Mutating a nanobody against a ribbon-helix-helix protein

The target was a ribbon-helix-helix domain-containing protein from Gammaproteobacteria: MCELYAQEPQTSYDSTKRSIRIQGVVTSISLENKIWQILERIAADEKVTVPEFISTLYQEVIERHGSVKNLASMLRVTCLTYALNSKPLG

The starting binder was this nanobody, numbered sequentially along its chain: QLQLVESGGGLVQAGGSMRLSCAASGTFFHYRIGWHRQAPGKQRELVAKIGIIFPDYDDSVKGRFTISRDNTKNTVYLQMNSLKVEDTAVYYCAADNIFKGGEYYWGQGTQVTVSS

Backbone model:
Amino acid sequence: MCELYAQEPQTSYDSTKRSIRIQGVVTSISLENKIWQILERIAADEKVTVPEFISTLYQEVIERHGSVKNLASMLRVTCLTYALNSKPLG
Amino acid sequence: QLQLVESGGGLVQAGGSMRLSCAASGTFFHYRIGWHRQAPGKQRELVAKIGIIFPDYDDSVKGRFTISRDNTKNTVYLQMNSLKVEDTAVYYCAADNIFKGGEYYWGQGTQVTVSS
């Protein structure tokens, strides 16, 4: 329940690179460990995998704008937007 | 199977406001959620839809209607402002699965009547 707002160790600011298959293409993404944690929490709450979440979001952006210019930035903004619309941790 | 229940419709004077709600029986993260309306003698038309981030609006309602979603309540809202008599219709909530095209769910509709 409190994972999105848990007190963070210093390593949460370090980045991890992960390979994610998006629309049949393996894409390398580097994000802060905290952002990966939030993505995993979002995916778990929505009962999807992280690649499924990213693929759905990717598809929405493609339909809207024709391309995704900065996938990492898109993901960070999405995590922020999702967290701001969620109930506070009690 | 996803079930959708609309609420919030009724009678309102022209120039007034109304908020419709569409509650889903479970998580709808995988769905684009939209509102369609059908006026007497007309075809059902898309009014607004929202995915994970981006809303889309029919030109006839831009600036007057706002669609939003609350993932914690599995609910989508349509805030309708500056209502006109031509907005009178049955409003239907619909869900379209992003990953599995052709998987649509519809609510039973709610009547909105705008009187002058």

All structures, and all verdicts on whether a mutation helped, hurt or preserved binding, were computed rather than measured.

The first candidate put tryptophan in place of the binder's Phe29, alanine in place of Gly51, serine in place of Ile52 and asparagine in place of Asp56. Calculations indicated that these mutations disfavored complex formation. Phe29 had rested against the target's Glu46 and Phe53, Ile52 against its Thr56 and Leu57, and Asp56 had formed a salt bridge with its Arg64. The candidate could not be placed reliably on the target, so the starting design remained the baseline.

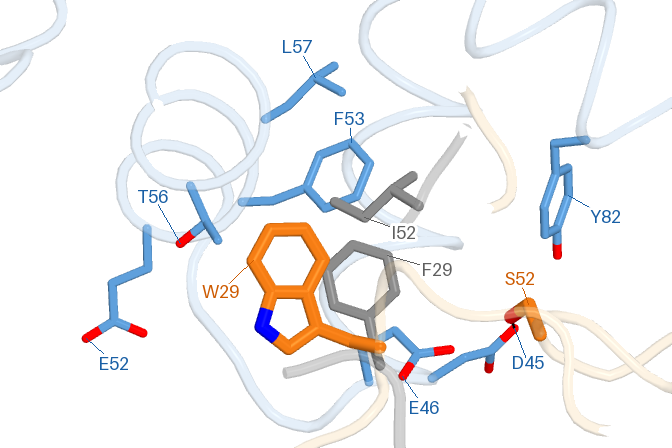
Tryptophan in place of Phe29 and serine in place of Ile52 near the target's Glu46, Phe53 and Leu57, with old side chains gray, new ones orange and target residues blue. Dashes in these pictures mark polar contacts in a single prediction; some don't hold up in repeat predictions, and the text doesn't count them.

Valine in place of Phe29, with leucine in place of Ile53, appeared to improve predicted binding. In CDR1, Val29 kept the contacts with the target's Glu46 and Phe53 and added Val48. In CDR2, Leu53 stayed against the target's Leu57 while trading Thr78 for Thr81. The binder's Thr27 lost its hydrogen bond to target Glu46, but His30 gained one to target Thr56, and Phe99 reached target Gln59. The new aliphatic side chains may have fitted this largely nonpolar surface better. Both joined the baseline.

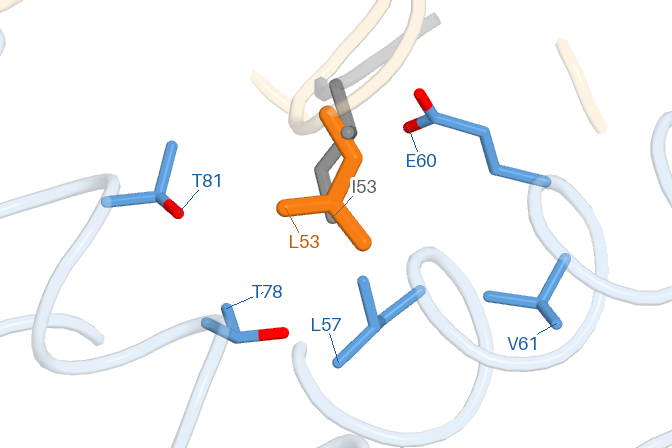
Leucine in place of Ile53, beside the target's Leu57, Thr78 and Thr81.

Introduced into this binder, threonine in place of both Ile52 and Phe54 was a large setback for predicted binding. Ile52 had covered the target's Phe53, Thr56 and Leu57, while Phe54 lay across its Glu60, Val61, Arg64 and His65. No dependable complex emerged, perhaps because threonine is too small and polar to cover that helical surface.

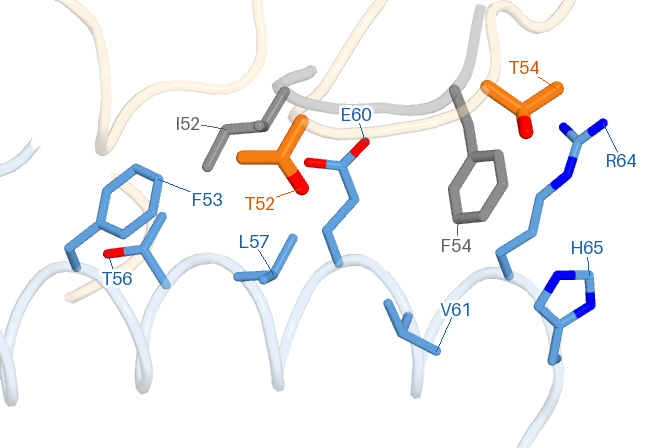
Threonine in place of Ile52 and Phe54, overlaid on the baseline's pose near the target's Leu57, Glu60 and Val61.

Next came serine in place of His30, lysine in place of Ile52, isoleucine in place of Phe54 and leucine in place of Phe99. Owing to these mutations, the modelled complex weakened sharply, and its geometry became uncertain. Putting a charge beside the target's Phe53 and Leu57 could have been costly, as could removing the ring that lay against its Val61 and His65.

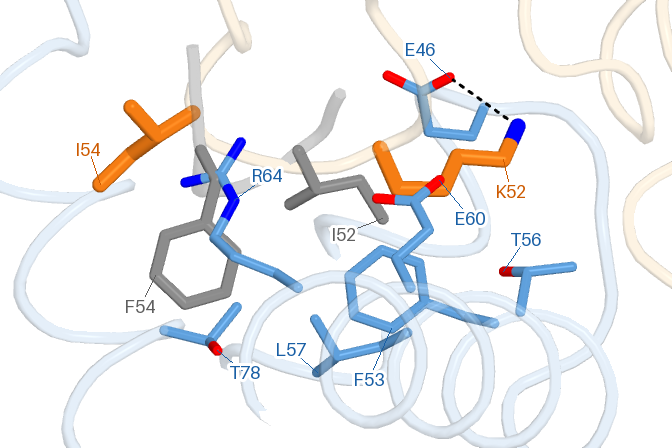
Lysine in place of Ile52 and isoleucine in place of Phe54, near the target's Phe53, Leu57 and Arg64.

The fifth candidate carried glutamate in place of Asp56 and leucine in place of Phe99. Predicted affinity for the target improved. The contacts did not explain why: Glu56 gave up the salt bridge to the target's Arg64, and Leu99, in CDR3, kept the target's Thr56 and Gln59 but lost Ser55. Both mutations were carried forward.

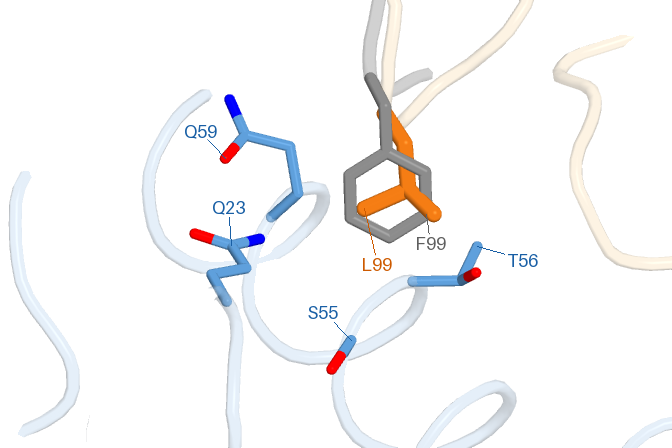
Leucine in place of Phe99, beside the target's Ser55, Thr56 and Gln59.

Threonine in place of both Val29 and Phe54, leucine in place of Pro55 and asparagine in place of Leu99 likely made a far looser binder than the baseline, by prediction. The model found no convincing arrangement. Hydrophobic contact residues in every CDR had turned polar, which probably eroded the packing. Also replaced was the rigid proline whose backbone had bonded to the target's Arg64.

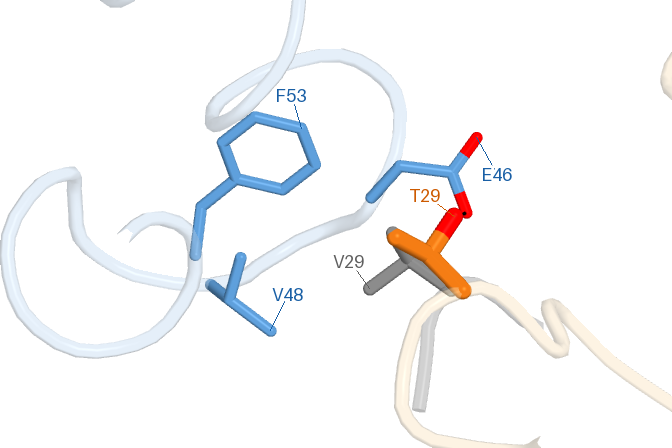
Threonine in place of Val29, beside the target's Glu46, Val48 and Phe53.

With arginine in place of Leu53, glutamine in place of both Phe54 and Pro55, and serine in place of Leu99, calculations indicated that complex formation was strongly disfavored. Leu53 had nestled among the target's Leu57, Thr78 and Thr81, plausibly a poor home for a charge. Without a trustworthy structure, however, the new contacts could not be read.

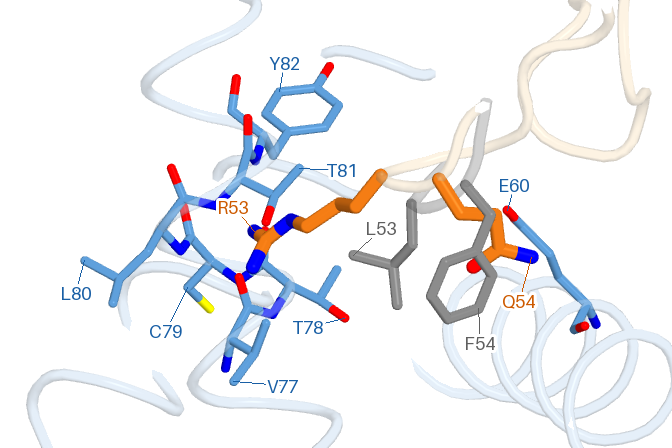
Arginine in place of Leu53 and glutamine in place of Phe54, overlaid on the baseline's pose near the target's Glu60, Thr78 and Thr81.

Serine in place of Phe28, with tryptophan in place of Phe54, appeared to have little effect on predicted binding. Phe28 had only grazed the target's Glu46, so there was little for serine to lose. Trp54 kept the backbone hydrogen bond to the target's Glu60 and covered the same residues as phenylalanine, suggesting that another large hydrophobic ring could serve here. The baseline was retained.

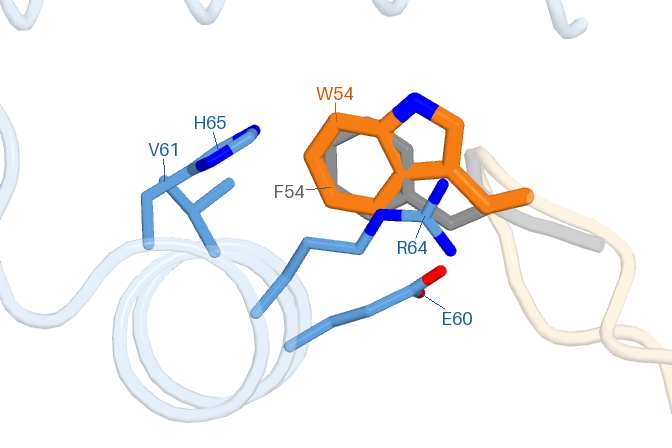
Tryptophan in place of Phe54, beside the target's Glu60, Val61, Arg64 and His65.

Introduced together, leucine in place of Phe28 and proline in place of Ile98 were a setback for predicted binding. Leu28 made no lasting contact. Ile98 had leaned on the target's Thr56, Gln59 and Glu60, whereas proline only brushed its Gln59 and Glu63, and the binder's His30 lost its hydrogen bond to target Thr56. Thinner packing around that residue was a plausible cause.

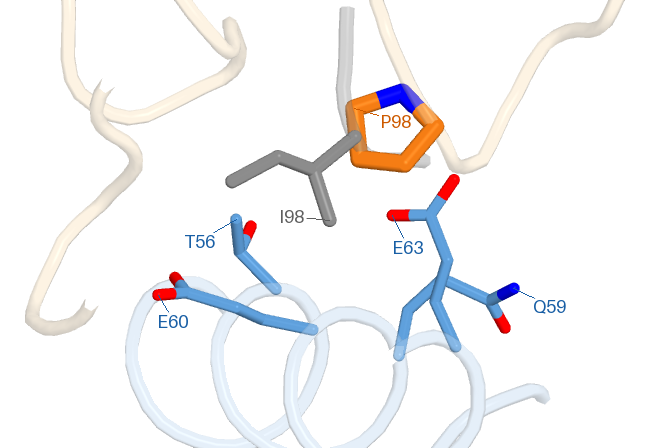
Proline in place of Ile98, near the target's Thr56, Gln59, Glu60 and Glu63.

The tenth candidate had histidine in place of Phe28, tyrosine in place of Val29, threonine in place of Phe54 and asparagine in place of Ile98. With these mutations, the predicted complex weakened greatly and had no well-defined orientation. Tyrosine may have fitted poorly by the target's Val48 and Phe53, though losing the Phe54 ring was another possible reason.

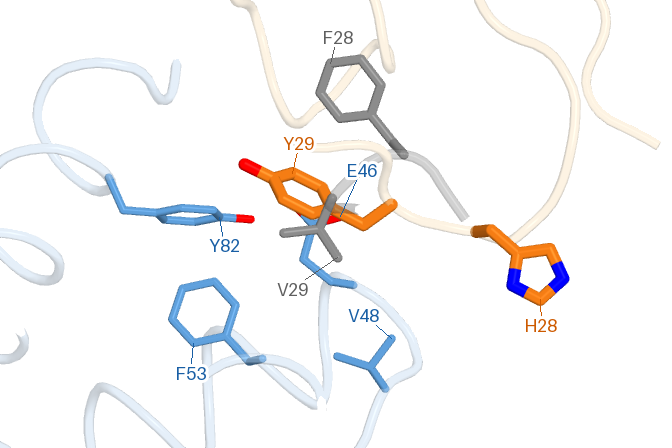
Tyrosine in place of Val29 and histidine in place of Phe28, overlaid on the baseline's pose near the target's Glu46, Val48 and Phe53.

Then came glutamate in place of His30, isoleucine in place of Leu53, methionine in place of Phe54 and valine in place of Leu99. Computed affinity worsened greatly. Ile53 preserved leucine's contacts, but Glu30 lacked the hydrogen bond to target Thr56, Met54 missed target Val61, and Val99 fell short of target Gln59. These losses may have added up, and glutamate also brought negative charge toward an acidic surface.

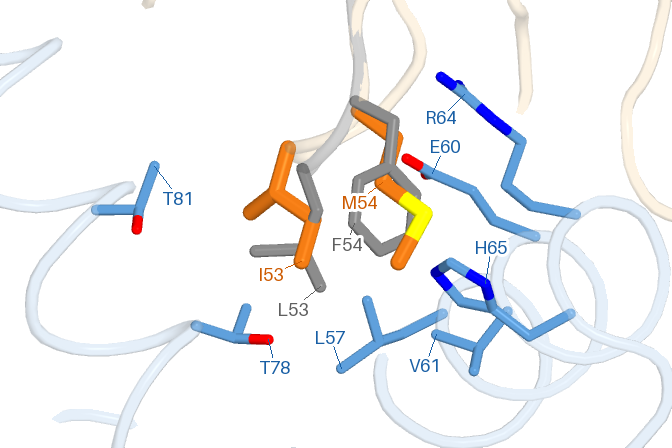
Isoleucine in place of Leu53 and methionine in place of Phe54, near the target's Leu57, Val61 and His65.

Isoleucine in place of Val29, tryptophan in place of Arg32, methionine in place of Pro55 and asparagine in place of Ile98 likely loosened binding, according to the prediction. Ile29 traded the target's Val48 for Tyr82. Trp32 lay against target Glu60 and replaced the salt bridge to target Glu63 with a hydrogen bond. Met55 lost the backbone bond to target Arg64, and Asn98 lost touch with target Glu60. A new bond from the binder's Thr27 to the backbone of target Glu46 apparently did not compensate.

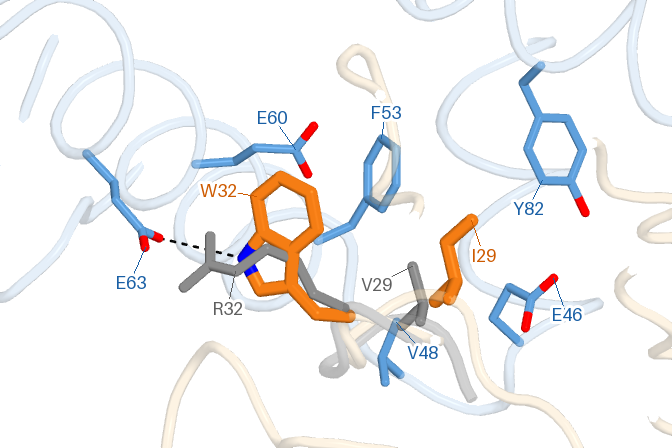
Isoleucine in place of Val29 and tryptophan in place of Arg32, near the target's Val48, Glu63 and Tyr82.

For histidine in place of Val29, methionine in place of Leu53 and tyrosine in place of both Phe54 and Leu99, calculations indicated that complex formation was heavily disfavored. No credible binding geometry was found. Polar groups on the new rings may have been hard to bury where purely hydrocarbon side chains had sat.

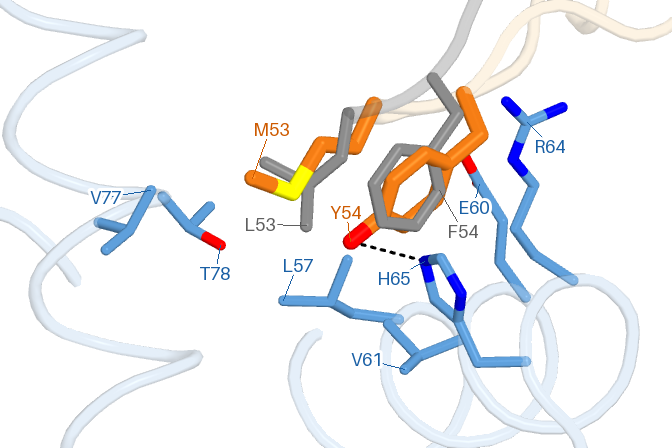
Tyrosine in place of Phe54 and methionine in place of Leu53, near the target's Leu57, Val61 and His65.

Histidine in place of Thr27, asparagine in place of His30, tyrosine in place of Arg32 and lysine in place of Gly101 appeared to improve predicted binding greatly. Where threonine had hardly reached the target, His27 hydrogen bonded to its Glu46 and the backbone of Asp45, and rested against Lys47. Asn30 gave up contact with target Val48 but bonded to both Glu52 and Thr56 on the target.

Tyr32 lay along the target's Glu60 and Glu63 and hydrogen bonded to the latter, while Lys101 took over the salt bridge to it. The binder's Glu56 also paired with target Arg64, although Ile98 slipped off target Glu60. Supplying these carboxylates with donors and a positive charge probably helped, but no single mutation could be credited. All four entered the baseline.

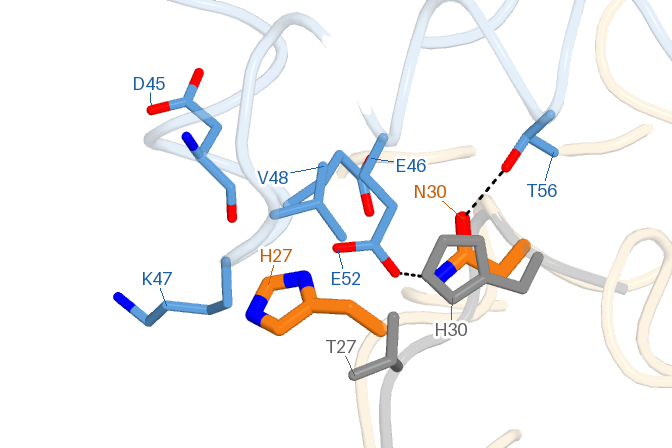
Asparagine in place of His30 and histidine in place of Thr27, near the target's Asp45, Glu46, Glu52 and Thr56.

Introduced into this new baseline, glutamine in place of His27, isoleucine in place of Val29, arginine in place of Gly51 and phenylalanine in place of Leu53 were a major setback for predicted binding. The binder could no longer be positioned with confidence. Gly51 had sat close to the target's Glu60, so arginine there, or a ring replacing Leu53, may have crowded CDR2.

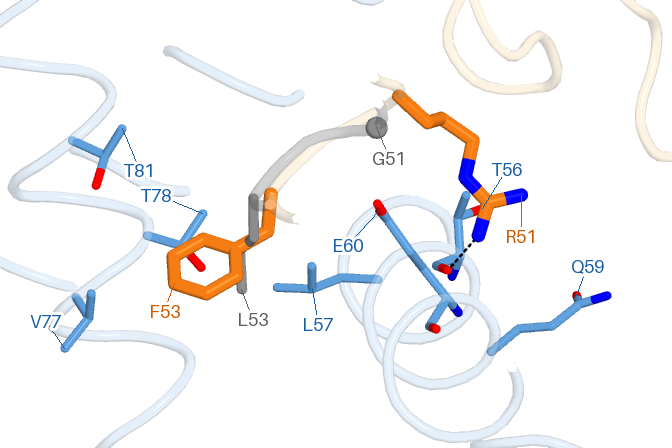
Phenylalanine in place of Leu53 and arginine in place of Gly51, near the target's Leu57, Glu60 and Thr78.

Owing to arginine in place of Tyr32, aspartate in place of Glu56 and leucine in place of both Ile98 and Lys101, the modelled complex weakened markedly. Asp56 and Leu98 kept their predecessors' contacts. Arg32 formed a salt bridge to target Glu63 but lacked tyrosine's packing, and Leu101 merely skimmed target Gln59. The binder's Asn30 lost its bond to target Glu52, while Leu99 shifted toward that residue. A salt bridge alone seemed a poor substitute for tyrosine and lysine together.

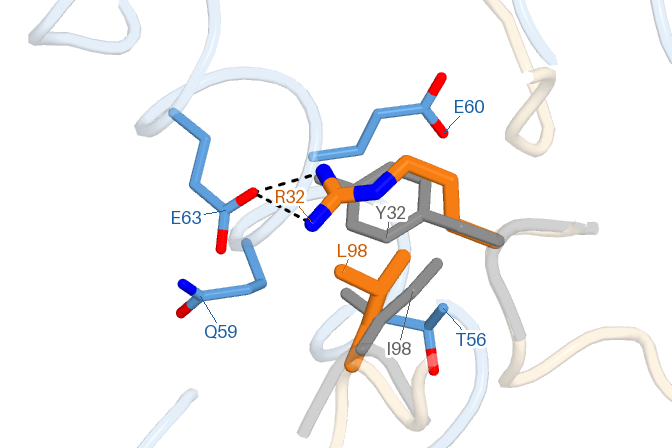
Leucine in place of Ile98 and arginine in place of Tyr32, near the target's Thr56, Gln59, Glu60 and Glu63.

Another candidate had arginine in place of Phe54 and glutamine in place of Leu99. Predicted affinity fell steeply, leaving no reliable structure. Arginine would have faced the target's Arg64, possibly exchanging ring packing for repulsion, while glutamine offered a more polar surface to the target's Ser55, Thr56 and Gln59.

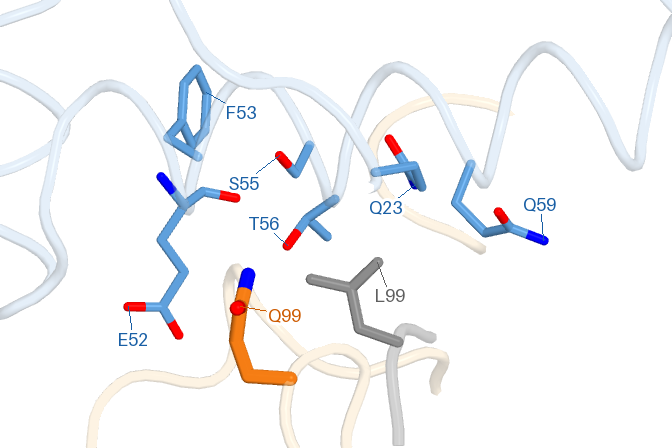
Glutamine in place of Leu99, overlaid on the baseline's pose near the target's Ser55, Thr56 and Gln59.

Tyrosine in place of both Asn30 and Ile52 likely left the binder neither tighter nor looser in the model. Tyr30 touched the target's Val48 and kept a hydrogen bond to its Glu52, but not to Thr56. Tyr52 held the target's Phe53 and Leu57 and traded Thr56 for Thr78. Meanwhile the binder's Leu53 lost target Thr78 and Thr81, and its Asn71 lost target Tyr82. Gains and losses may have cancelled, and the baseline stood.

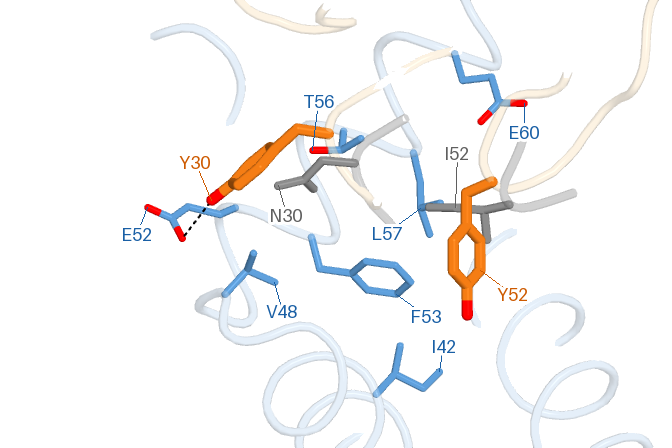
Tyrosine in place of Ile52 and Asn30, near the target's Val48, Glu52, Phe53 and Leu57.

Calculations indicated that threonine in place of Asn30, with asparagine in place of Gly51, strongly disfavored complex formation. Thr30 touched the target's Glu52 but bonded to neither it nor Thr56. Asn51 pressed against target Glu60, and the binder's Ile52, Leu53 and Leu99 each lost some packing, though Asn71 gained a hydrogen bond to target Ser86. The missing bonds or a nudged CDR2 could have been responsible.

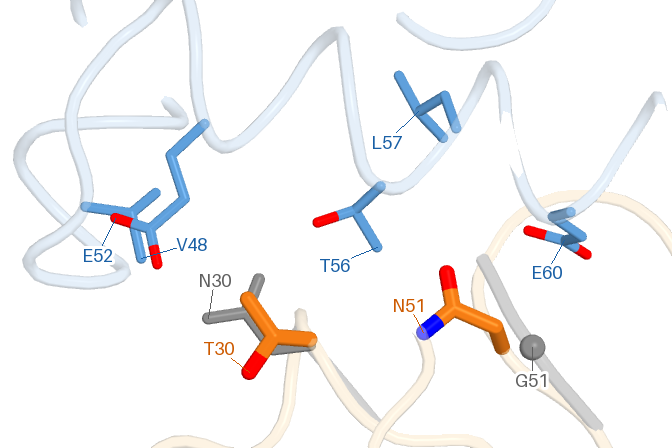
Threonine in place of Asn30 and asparagine in place of Gly51, near the target's Glu52, Thr56 and Glu60.

The best design overall was the fourteenth candidate, predicted to bind far better than the start: QLQLVESGGGLVQAGGSMRLSCAASGHFVNYYIGWHRQAPGKQRELVAKIGILFPEYDDSVKGRFTISRDNTKNTVYLQMNSLKVEDTAVYYCAADNILKKGEYYWGQGTQVTVSS

It differed from the starting nanobody by His27, Val29, Asn30, Tyr32, Leu53, Glu56, Leu99 and Lys101. Its confidently modelled interface also included the framework residues Arg69, Asn71 and Thr72, set against the target's Tyr82, Asn85 and Ser86.

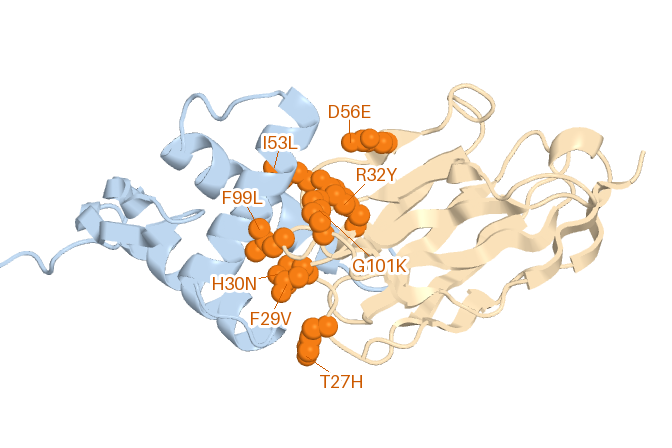
The whole final complex, with the target pale blue, the binder pale orange and side chains that differ from the start as orange spheres.

Since mutations always came in groups, the preferences at individual positions are inferences. The predictions favored a hydrophobic CDR2, with Ile52 and Leu53 around the target's Leu57, Phe54 across its Val61, Arg64 and His65, and the loop's backbone bonded to its Glu60. Tyrosine at binder position 52 and tryptophan at 54 were tolerated. They also favored aliphatic side chains in the other loops: Val29 by the target's Val48 and Phe53, and Ile98 and Leu99 over its Thr56 and Gln59.

Around that core, the predictions favored partners for the target's charged residues: hydrogen bonds from His27 to its Glu46 and from Asn30 to its Glu52, Tyr32 and Lys101 together at its Glu63, and an acidic binder residue 56 near its Arg64. On the binder, they argued against any side chain at Gly51, small polar or charged residues at positions 52 to 54, and proline at 98. Above all, they favored keeping a large hydrophobic ring at 54, since every candidate without phenylalanine or tryptophan there was predicted to bind far worse.